# Designing a minibinder against an XdhC Rossmann domain protein

The target is an XdhC Rossmann domain-containing protein from the Terrabacteria group, possibly shown here as a single domain.

Target sequence: MEPHAPAPTLVVFSATPIAKALLRWAVDLGFRPVFVETRTERMAGAEWPRAVTDLGQLAAALGADVYAVHTDHDAPDLVQSLEVILPCNPRFIGLVGSRRHTGHHLEVLRAKGVEESVIERIQSPVGLDLGAVTPSEIALSILAGLVAVRRQGRGGWKQGGR

The binder has 77 residues and starts as: SSFLEGLAKDIKPFFANLKGSTYEELKEKIRNILKKYGVSREELLELMFEYIKKNPEYEGMDDQIEDLFDEIEAEDQ

In silico complex, binder last:
């Protein structure tokens, strides 16, 4: 991390097993994590970092270089979360979930008048196509993708894969 | 019913054994469940989505399960 530039912010929405892995690794990858969960009951019985629990306070927690991942396609406030983060002009915004469910949320945004050019910036589904299956593998596929975005890398094996 | 109880009993170990299975082994397990119970890919996919909803440790895996089914469909075409 460069001494004169603040670490990019990684906003992680929802208390999920994927989010736990993202938050665990974020600092080592040079991100400043911001955890968002409005349903405080979801953080019971497990160790979670301090959460932003009010979407109205989210913008104040952000820095200039924002990456965002929403990990819960069933979150009742998913569209509202996107409506808060999209005006912050994140460098990356991704949505975890099956294609059956993520497409519906994008249609809701269209119906609310969000411009297509803004919607097209939402990566859905999110994560590199690694054949990931477990929540930790999915989180890894996401973070590898974020590194590639940040570094403008191609992904894939370097030449030869040796 | 006994049919649905049997089907549910085969879905549970699919998820419990994810870490120990290769991607090809997971596809074969899905094919075996489909063959055993004669359900459509769509029917089994929806049952697996419902299983994920009831079992928070698998929350967020919907895309990956869907990808397995999409590959099976493409391979069987």
């Amino acid at each position: 991390m460069e001494p004169h530039a603040p670490a990019p912010t990684l906003v992680v929405f929802s208390a999920t097993p994927i989010a736990k892995a993202l938050l665990r690794w974020a600092v080592d990858l040079g991100f400043r994590p911001v955890f968002v969960e409005t349903r405080t009951e979801r953080m019971a019985g497990a160790e979670w970092p301090r959460a932003v629990t009010d979407l109205g306070q989210l913008a104040a927690a952000l820095g200039a270089d924002v990456y965002a991942v929403h990990t819960d396609h069933d979150a009742p406030d998913l569209v509202q979360s996107l409506e808060v983060i999209l005006p912050c002009n994140p460098r990356f915004i991704g949505l975890v979930g099956s294609r059956r469910h993520t497409g519906h949320h994008l249609e809701v945004l269209r119906a609310k008048g969000v411009e297509e050019s803004v919607i097209e910036r939402i990566q859905s589904p999110v994560g590199l196509d690694l054949g990931a299956v477990t929540p930790s593998e999915i989180a890894l596929s996401i973070l590898a993708g974020l590194v590639a975005v940040r570094r403008q890398g191609r992904g894939g094996w370097k030449q030869g894969g040796r | 019913s006994s049919f649905l109880e049997g089907l549910a009993k085969d879905i549970k170990p699919f998820f419990a054994n994810l870490k120990g299975s290769t991607y090809e082994e997971l596809k074969e397990k899905i094919r075996n469940i489909l063959k055993k119970y004669g359900v459509s890919r769509e029917e089994l996919l929806e049952l697996m989505f419902e299983y994920i909803k009831k079992n928070p440790e698998y929350e967020g895996m919907d895309d990956q399960i869907e990808d397995l089914f999409d590959e099976i469909e493409a391979e069987d075409q």

The target's site includes a basic stretch (Arg99, Arg100, His101) following Gly97 and Ser98, a largely nonpolar patch from Gly131 to Ile138, and a polar corner around Thr16, Arg42, Asp72 and His73. All structures and binding effects here are computed estimates, which experiments would have to confirm.

Each variant is built from, and compared with, the best design so far, called the reference. Mutations are always in the binder, and the partners they contact are in the target.

## p.Glu46Tyr and p.Glu66Arg

What happens when tyrosine and arginine replace two binder glutamates? Glu46 in helix 3 and Glu66 in helix 4 both form salt bridges with target Arg100, and Glu66 also hydrogen-bonds to the Arg99 backbone.

The variant scores below the reference and is dropped. It cannot be placed reliably on the target, so its contacts are unknown. Removing two negative charges and adding a positive one probably suits this basic stretch poorly.

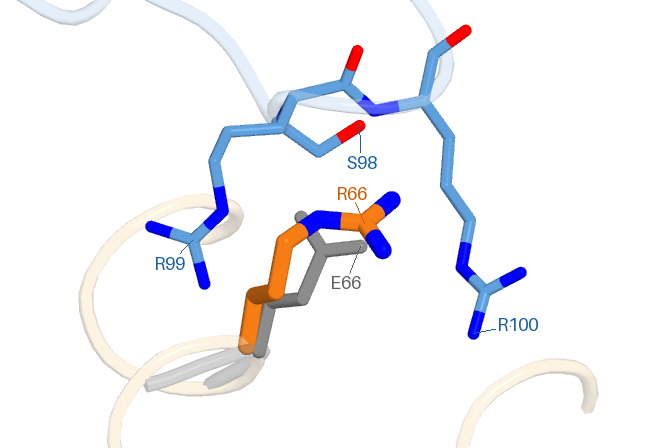
The p.Glu66Arg mutation, laid onto the earlier design's pose near Ser98, Arg99 and Arg100, with the old side chain gray, the new one orange and target residues blue. In every panel, a dashed line is a polar contact in that particular model; the description keeps to bonds found in a majority of the models.

## p.Asp63Gln

How does a longer, uncharged side chain fare at position 63? In helix 4, Asp63 rests against target Gly97, Ser98 and Pro125 and hydrogen-bonds to the backbone of Ser98 and Arg99.

The mutation is predicted to be neutral and is not kept. Gln63 bonds to the backbone of Gly97 and Val126 instead, apparently trading one set of hydrogen bonds for a comparable one.

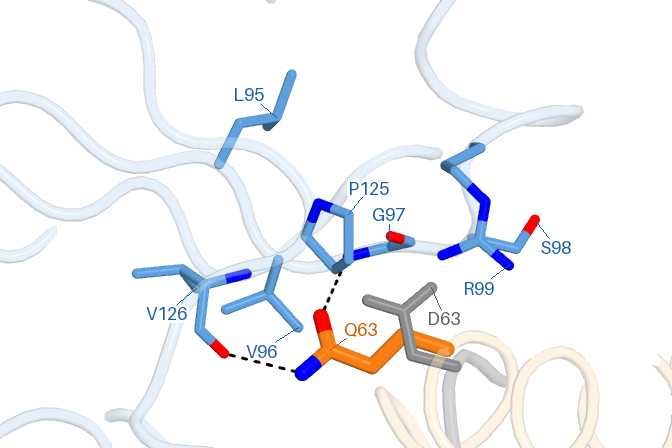
The p.Asp63Gln mutation beside target Gly97, Ser98, Arg99, Pro125 and Val126.

## p.Gln64Ala

What does shortening the neighboring residue to alanine do? Gln64 lies against target Ala132, Val133 and Ile138.

This variant scores far above the reference and replaces it. Ala64 touches only Val133, while binder Asp63 gains a salt bridge with Arg99 and Glu66 a hydrogen bond to the Arg100 backbone. A small nonpolar side chain may let helix 4 settle better, without burying a polar amide against a hydrophobic surface.

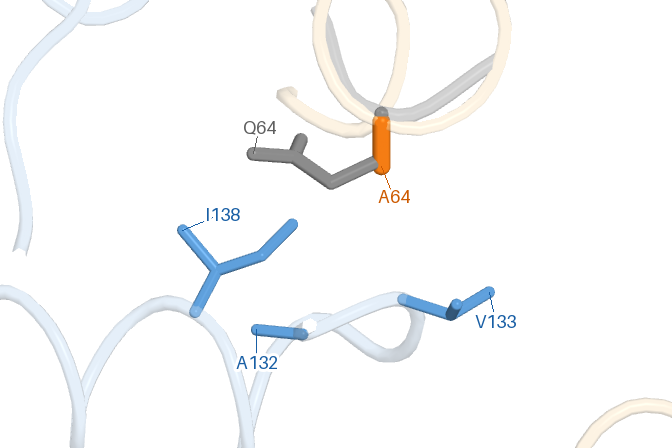
The p.Gln64Ala mutation with target Ala132, Val133 and Ile138.

## p.Tyr23Arg and p.Glu59Gln

What follows from adding one positive charge and removing one negative charge? Tyr23 in helix 2 contacts target Gly131 and Val133. Glu59, in a loop, touches Thr16 and pairs with Arg42, but also sits near the negative Asp72.

The pair is computed to be favorable, and both mutations carry forward. Arg23 hydrogen-bonds to the Gly131 backbone. Gln59 keeps Thr16 and hydrogen-bonds to Arg42, plausibly easing repulsion from Asp72. Binder Glu46 also gains a hydrogen bond to His101. Either mutation could account for the gain.

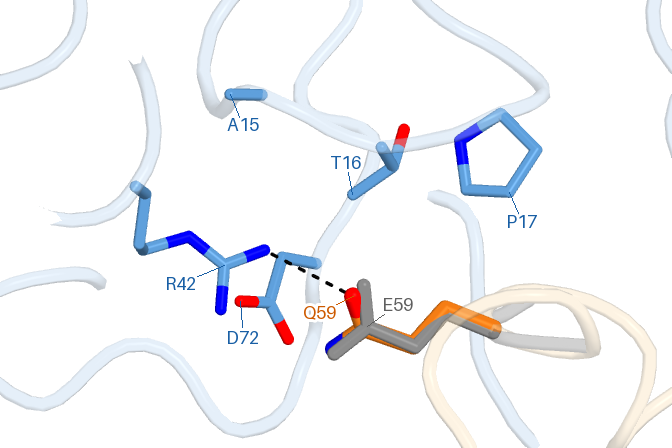
The p.Glu59Gln mutation among target Thr16, Arg42 and Asp72.

## p.Glu46Asp and p.Gly60Ala

How does the interface respond to a shorter acid and an added methyl group? Glu46 hydrogen-bonds to target His101, while the loop residue Gly60 grazes Ile18, Val96 and Ile138.

Together they are predicted to be strongly deleterious, so the reference stays. Asp46 forms a salt bridge with Arg100, binder Glu66 loses its own, and Ala60 brushes Ile18, Thr71 and Val96. The loop may need glycine's small size or backbone freedom, though this variant alone cannot separate the mutations.

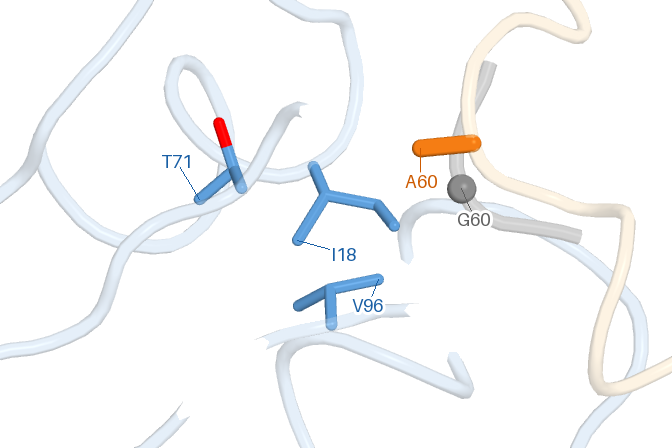
The p.Gly60Ala mutation near target Ile18, Thr71 and Val96.

## p.Arg23Thr and p.Leu26Val

What if two side chains in helix 2 become shorter and beta-branched? Arg23 bonds to the backbone of target Gly131, and Leu26 leans on Val133.

The combination is computed to be unfavorable and is set aside. Neither Thr23 nor Val26 holds a lasting target contact, suggesting that this helix needs longer side chains to reach across.

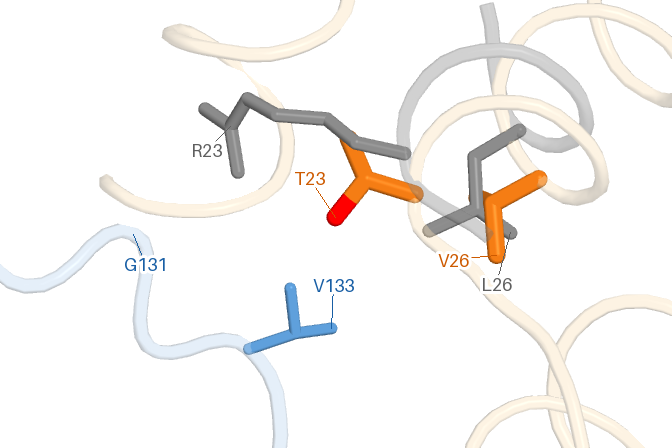
The p.Arg23Thr and p.Leu26Val mutations opposite target Gly131 and Val133.

## p.Glu46Asp

What does aspartate at position 46 do by itself? The reference's Glu46 hydrogen-bonds to target His101.

The variant scores about level with the reference and is not adopted. Asp46 pairs with Arg100 while binder Glu66 loses contacts there, perhaps an even exchange. This points to p.Gly60Ala as the main cause of the earlier double variant's large drop.

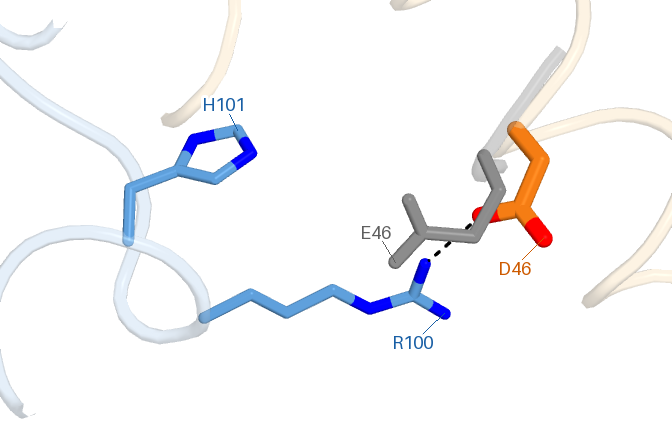
The p.Glu46Asp mutation beside target Arg100 and His101.

## p.Lys19Glu, p.Arg23His, p.Glu46Leu and p.Gln59Tyr

How do four substitutions around the interface play out? Lys19 in helix 1 grazes target Thr134. Arg23 hydrogen-bonds to the Gly131 backbone, Glu46 to His101, and Gln59, which also touches Thr16, to Arg42.

The result scores far below the reference and is discarded. Glu19 and His23 only skim the target, Leu46 has no stable partner, and Tyr59 lies against Thr16 and Arg42 without hydrogen bonding. Losing these polar links probably contributes, but no single mutation can be blamed.

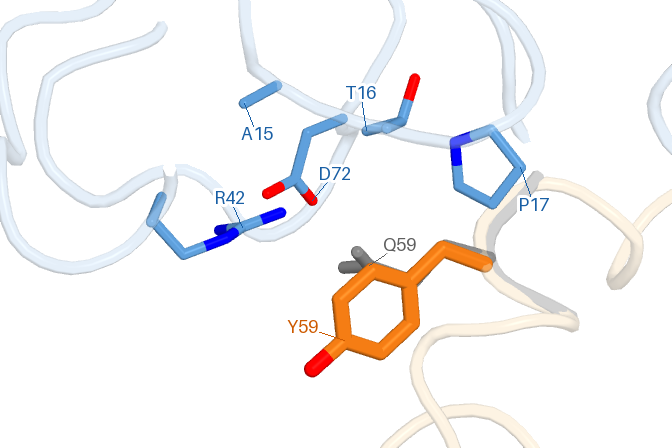
The p.Gln59Tyr mutation with target Thr16, Pro17, Arg42 and Asp72.

## p.Glu46Ala and p.Met61Pro

What do alanine at 46 and proline at 61 bring? Glu46 bonds to target His101, and Met61, early in helix 4, rests on Val133 and Pro135.

This pair is computed to be highly unfavorable and is not retained. Ala46 has no consistent contact, and Pro61 only brushes Val133 and Ile138. The lost hydrogen bond, reduced nonpolar packing and proline's rigid backbone could all contribute.

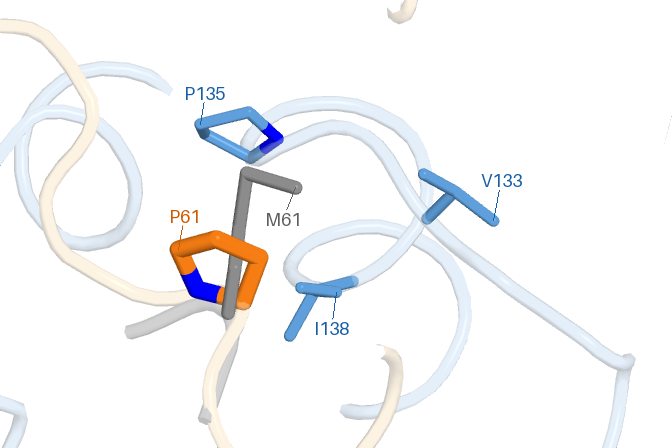
The p.Met61Pro mutation near target Val133, Pro135 and Ile138.

## p.Phe49Tyr, p.Tyr58Phe, p.Gln59Arg and p.Ala64Met

What comes of two aromatic swaps and two longer side chains? Phe49 in helix 3 contacts target Ser98 and His101, while loop residue Tyr58 has no regular partner. Gln59 meets Thr16 and Arg42, and Ala64 meets Val133.

The set is predicted to be deleterious, leaving the reference in place. Tyr49 keeps only His101, Phe58 stays unengaged, and Met64 still touches Val133, which binder Met61 loses. Arg59 forms a salt bridge with Asp72 but approaches Arg39 and Arg42. Repulsion there or crowding at 64 may outweigh the new bridge.

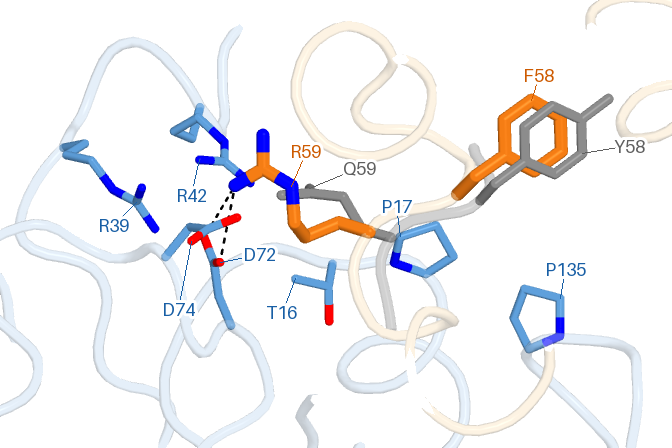
The p.Gln59Arg and p.Tyr58Phe mutations with target Thr16, Arg39, Arg42 and Asp72.

## p.Ala64Leu

How does a larger hydrophobic residue behave at position 64? Ala64 sits against target Val133.

Leucine scores far below alanine, which stays. Leu64 still touches Val133, but binder Arg23 and Leu26 lose their contacts with Gly131 and Val133. The extra bulk seems to displace neighbors, so small size probably matters more here than hydrophobicity.

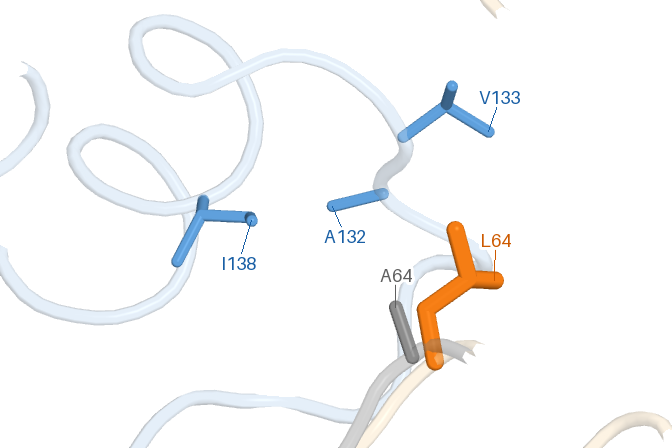
The p.Ala64Leu mutation with target Ala132, Val133 and Ile138.

## p.Leu18Ala, p.Glu46Asp, p.Phe49Asp and p.Asp63Gln

What happens when two hydrophobic residues shrink and the acidic groups are rearranged? Leu18 in helix 1 contacts target Val133, Glu46 bonds to His101, and Phe49 touches Ser98 and His101. Asp63 now pairs with Arg99 and touches Pro125.

The combination is predicted to be beneficial and becomes the reference. Asp46 and Asp49 both form salt bridges with Arg100, and Asp49 also hydrogen-bonds to His101, while binder Glu66 and Asp70 give up their bridges to Arg100. Gln63 bonds to the Gly97 and Val126 backbone, and Ala18 just grazes Val133 and Thr134.

Since p.Glu46Asp and p.Asp63Gln were each neutral alone, the latter in the starting design, the gain may come from Asp49's charge complementarity, from Ala18 or from the combination.

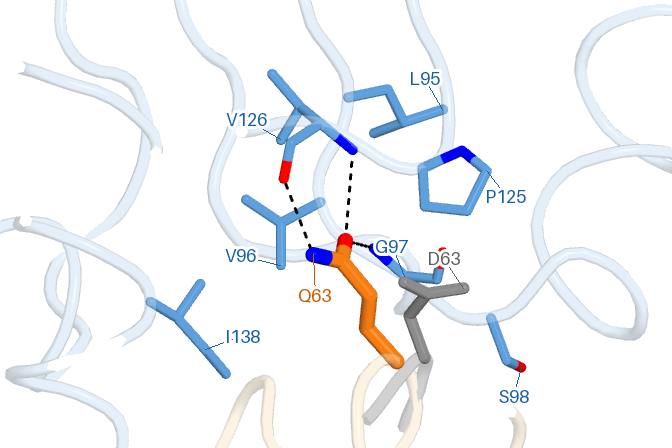
The p.Asp63Gln mutation beside target Gly97, Ser98, Pro125 and Val126.

## p.Met61Arg

What does a positive charge do at position 61? Met61 now lies across target Val133, Thr134 and Pro135.

Arginine is computed to be strongly unfavorable and is rejected. It makes only glancing contact with those residues and Ile138. A charged group that favors water is probably a poor match for this largely nonpolar patch.

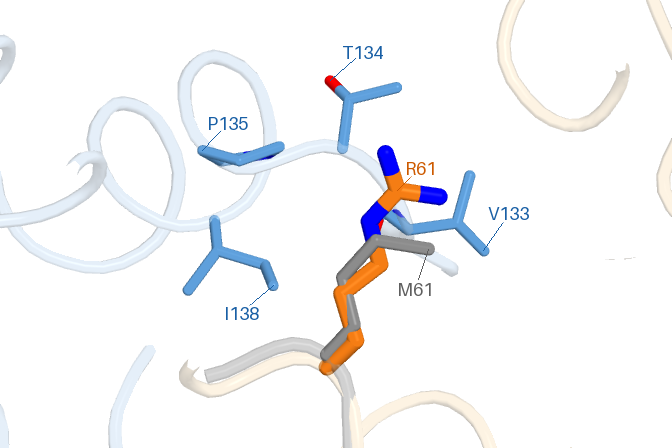
The p.Met61Arg mutation with target Val133, Thr134, Pro135 and Ile138.

## p.Glu28Gln

Does removing a negative charge from helix 2 matter? Glu28 has no persistent target contact.

The predicted effect is neutral, and the reference is unchanged. Gln28 is equally unengaged, so this position likely contributes little to the interface.

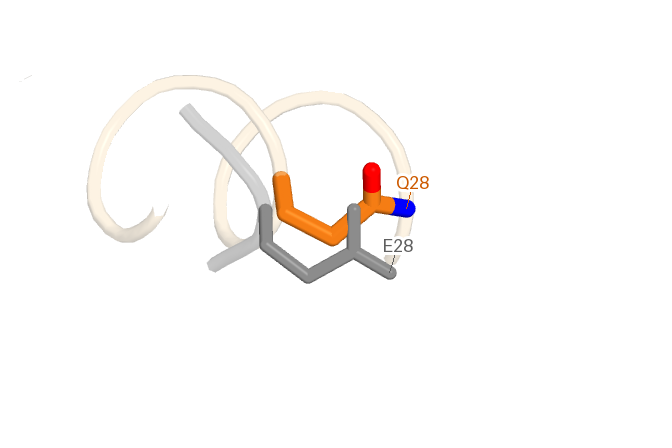
The p.Glu28Gln mutation, with no target residue near enough to be drawn.

## p.Asp70Gln

What about replacing an acid with an amide in helix 4? Asp70 forms a salt bridge with target Arg99.

This variant scores below the reference, so aspartate remains. Gln70 makes only slight contact with Arg99, suggesting that the charge pairing is useful even though other binder acids engage the same arginine.

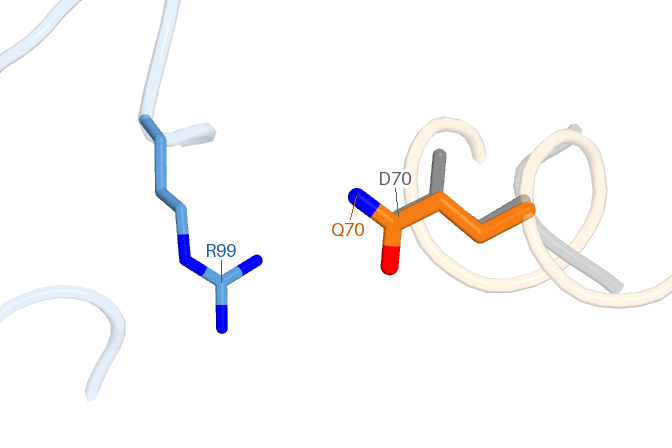
The p.Asp70Gln mutation beside target Arg99.

## p.Met61Leu

How does leucine compare with methionine at position 61? Met61 covers target Val133, Thr134 and Pro135.

The swap is predicted to be strongly deleterious and is not kept. Leu61 retains Val133 and Thr134 but misses Pro135, and binder Asp67 comes near the like-charged Asp129. Methionine's unbranched, flexible chain may fit this surface especially well, although these small contact changes hardly explain so large a drop.

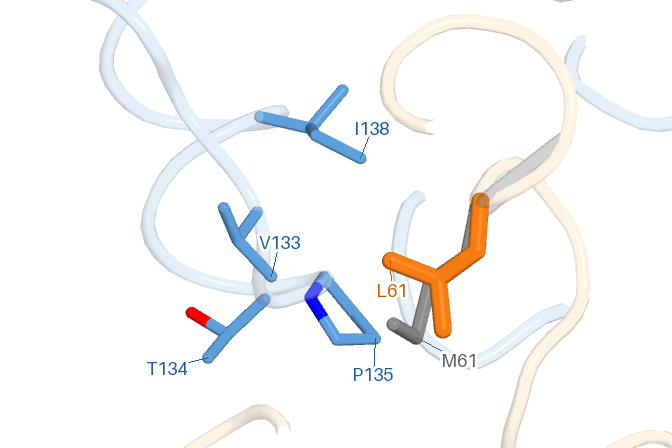
The p.Met61Leu mutation with target Val133, Thr134, Pro135 and Ile138.

## p.Leu26Phe

What does an aromatic ring do at position 26? Leu26 rests against target Val133.

Phenylalanine scores about the same, and leucine is retained. Phe26 makes the same contact, so either hydrophobic side chain appears long enough.

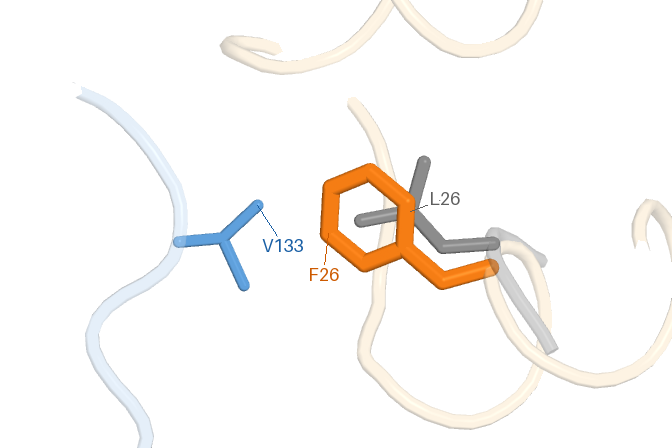
The p.Leu26Phe mutation beside target Val133.

## The resulting design and what the target favors

The best design carries p.Leu18Ala, p.Tyr23Arg, p.Glu46Asp, p.Phe49Asp, p.Glu59Gln, p.Asp63Gln and p.Ala64 in place of Gln64. It scores far above the starting design, and its interface is predicted with confidence.

Final sequence: SSFLEGLAKDIKPFFANAKGSTREELKEKIRNILKKYGVSREELLDLMDEYIKKNPEYQGMDQAIEDLFDEIEAEDQ

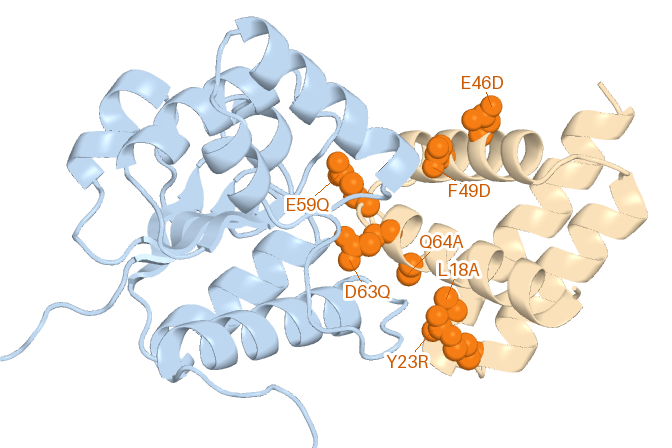
The whole final complex, with the target pale blue, the binder pale orange and side chains that differ from the start as orange spheres.

At the target's basic stretch, the predictions favor an acidic binder face: Glu42, Asp46 and Asp49 toward Arg100, and Glu66, Asp67 and Asp70 toward Arg99. Binder Asp62 hydrogen-bonds to His73 and Ser98, and position 63 accepts aspartate or glutamine for bonding to the target backbone.

Around target Val133, they favor a close match in shape: methionine at binder position 61, alanine at 64, and leucine or phenylalanine at 26. Binder Arg23 reaching the Gly131 backbone and an uncharged Gln59 between Arg42 and Asp72 are favored as a pair, and glycine appears preferable at 60.

The predictions argue against bulk at 64, arginine or leucine at 61, shortening 23 and 26 together, and stripping negative charge from 70, or from 46 and 66 together.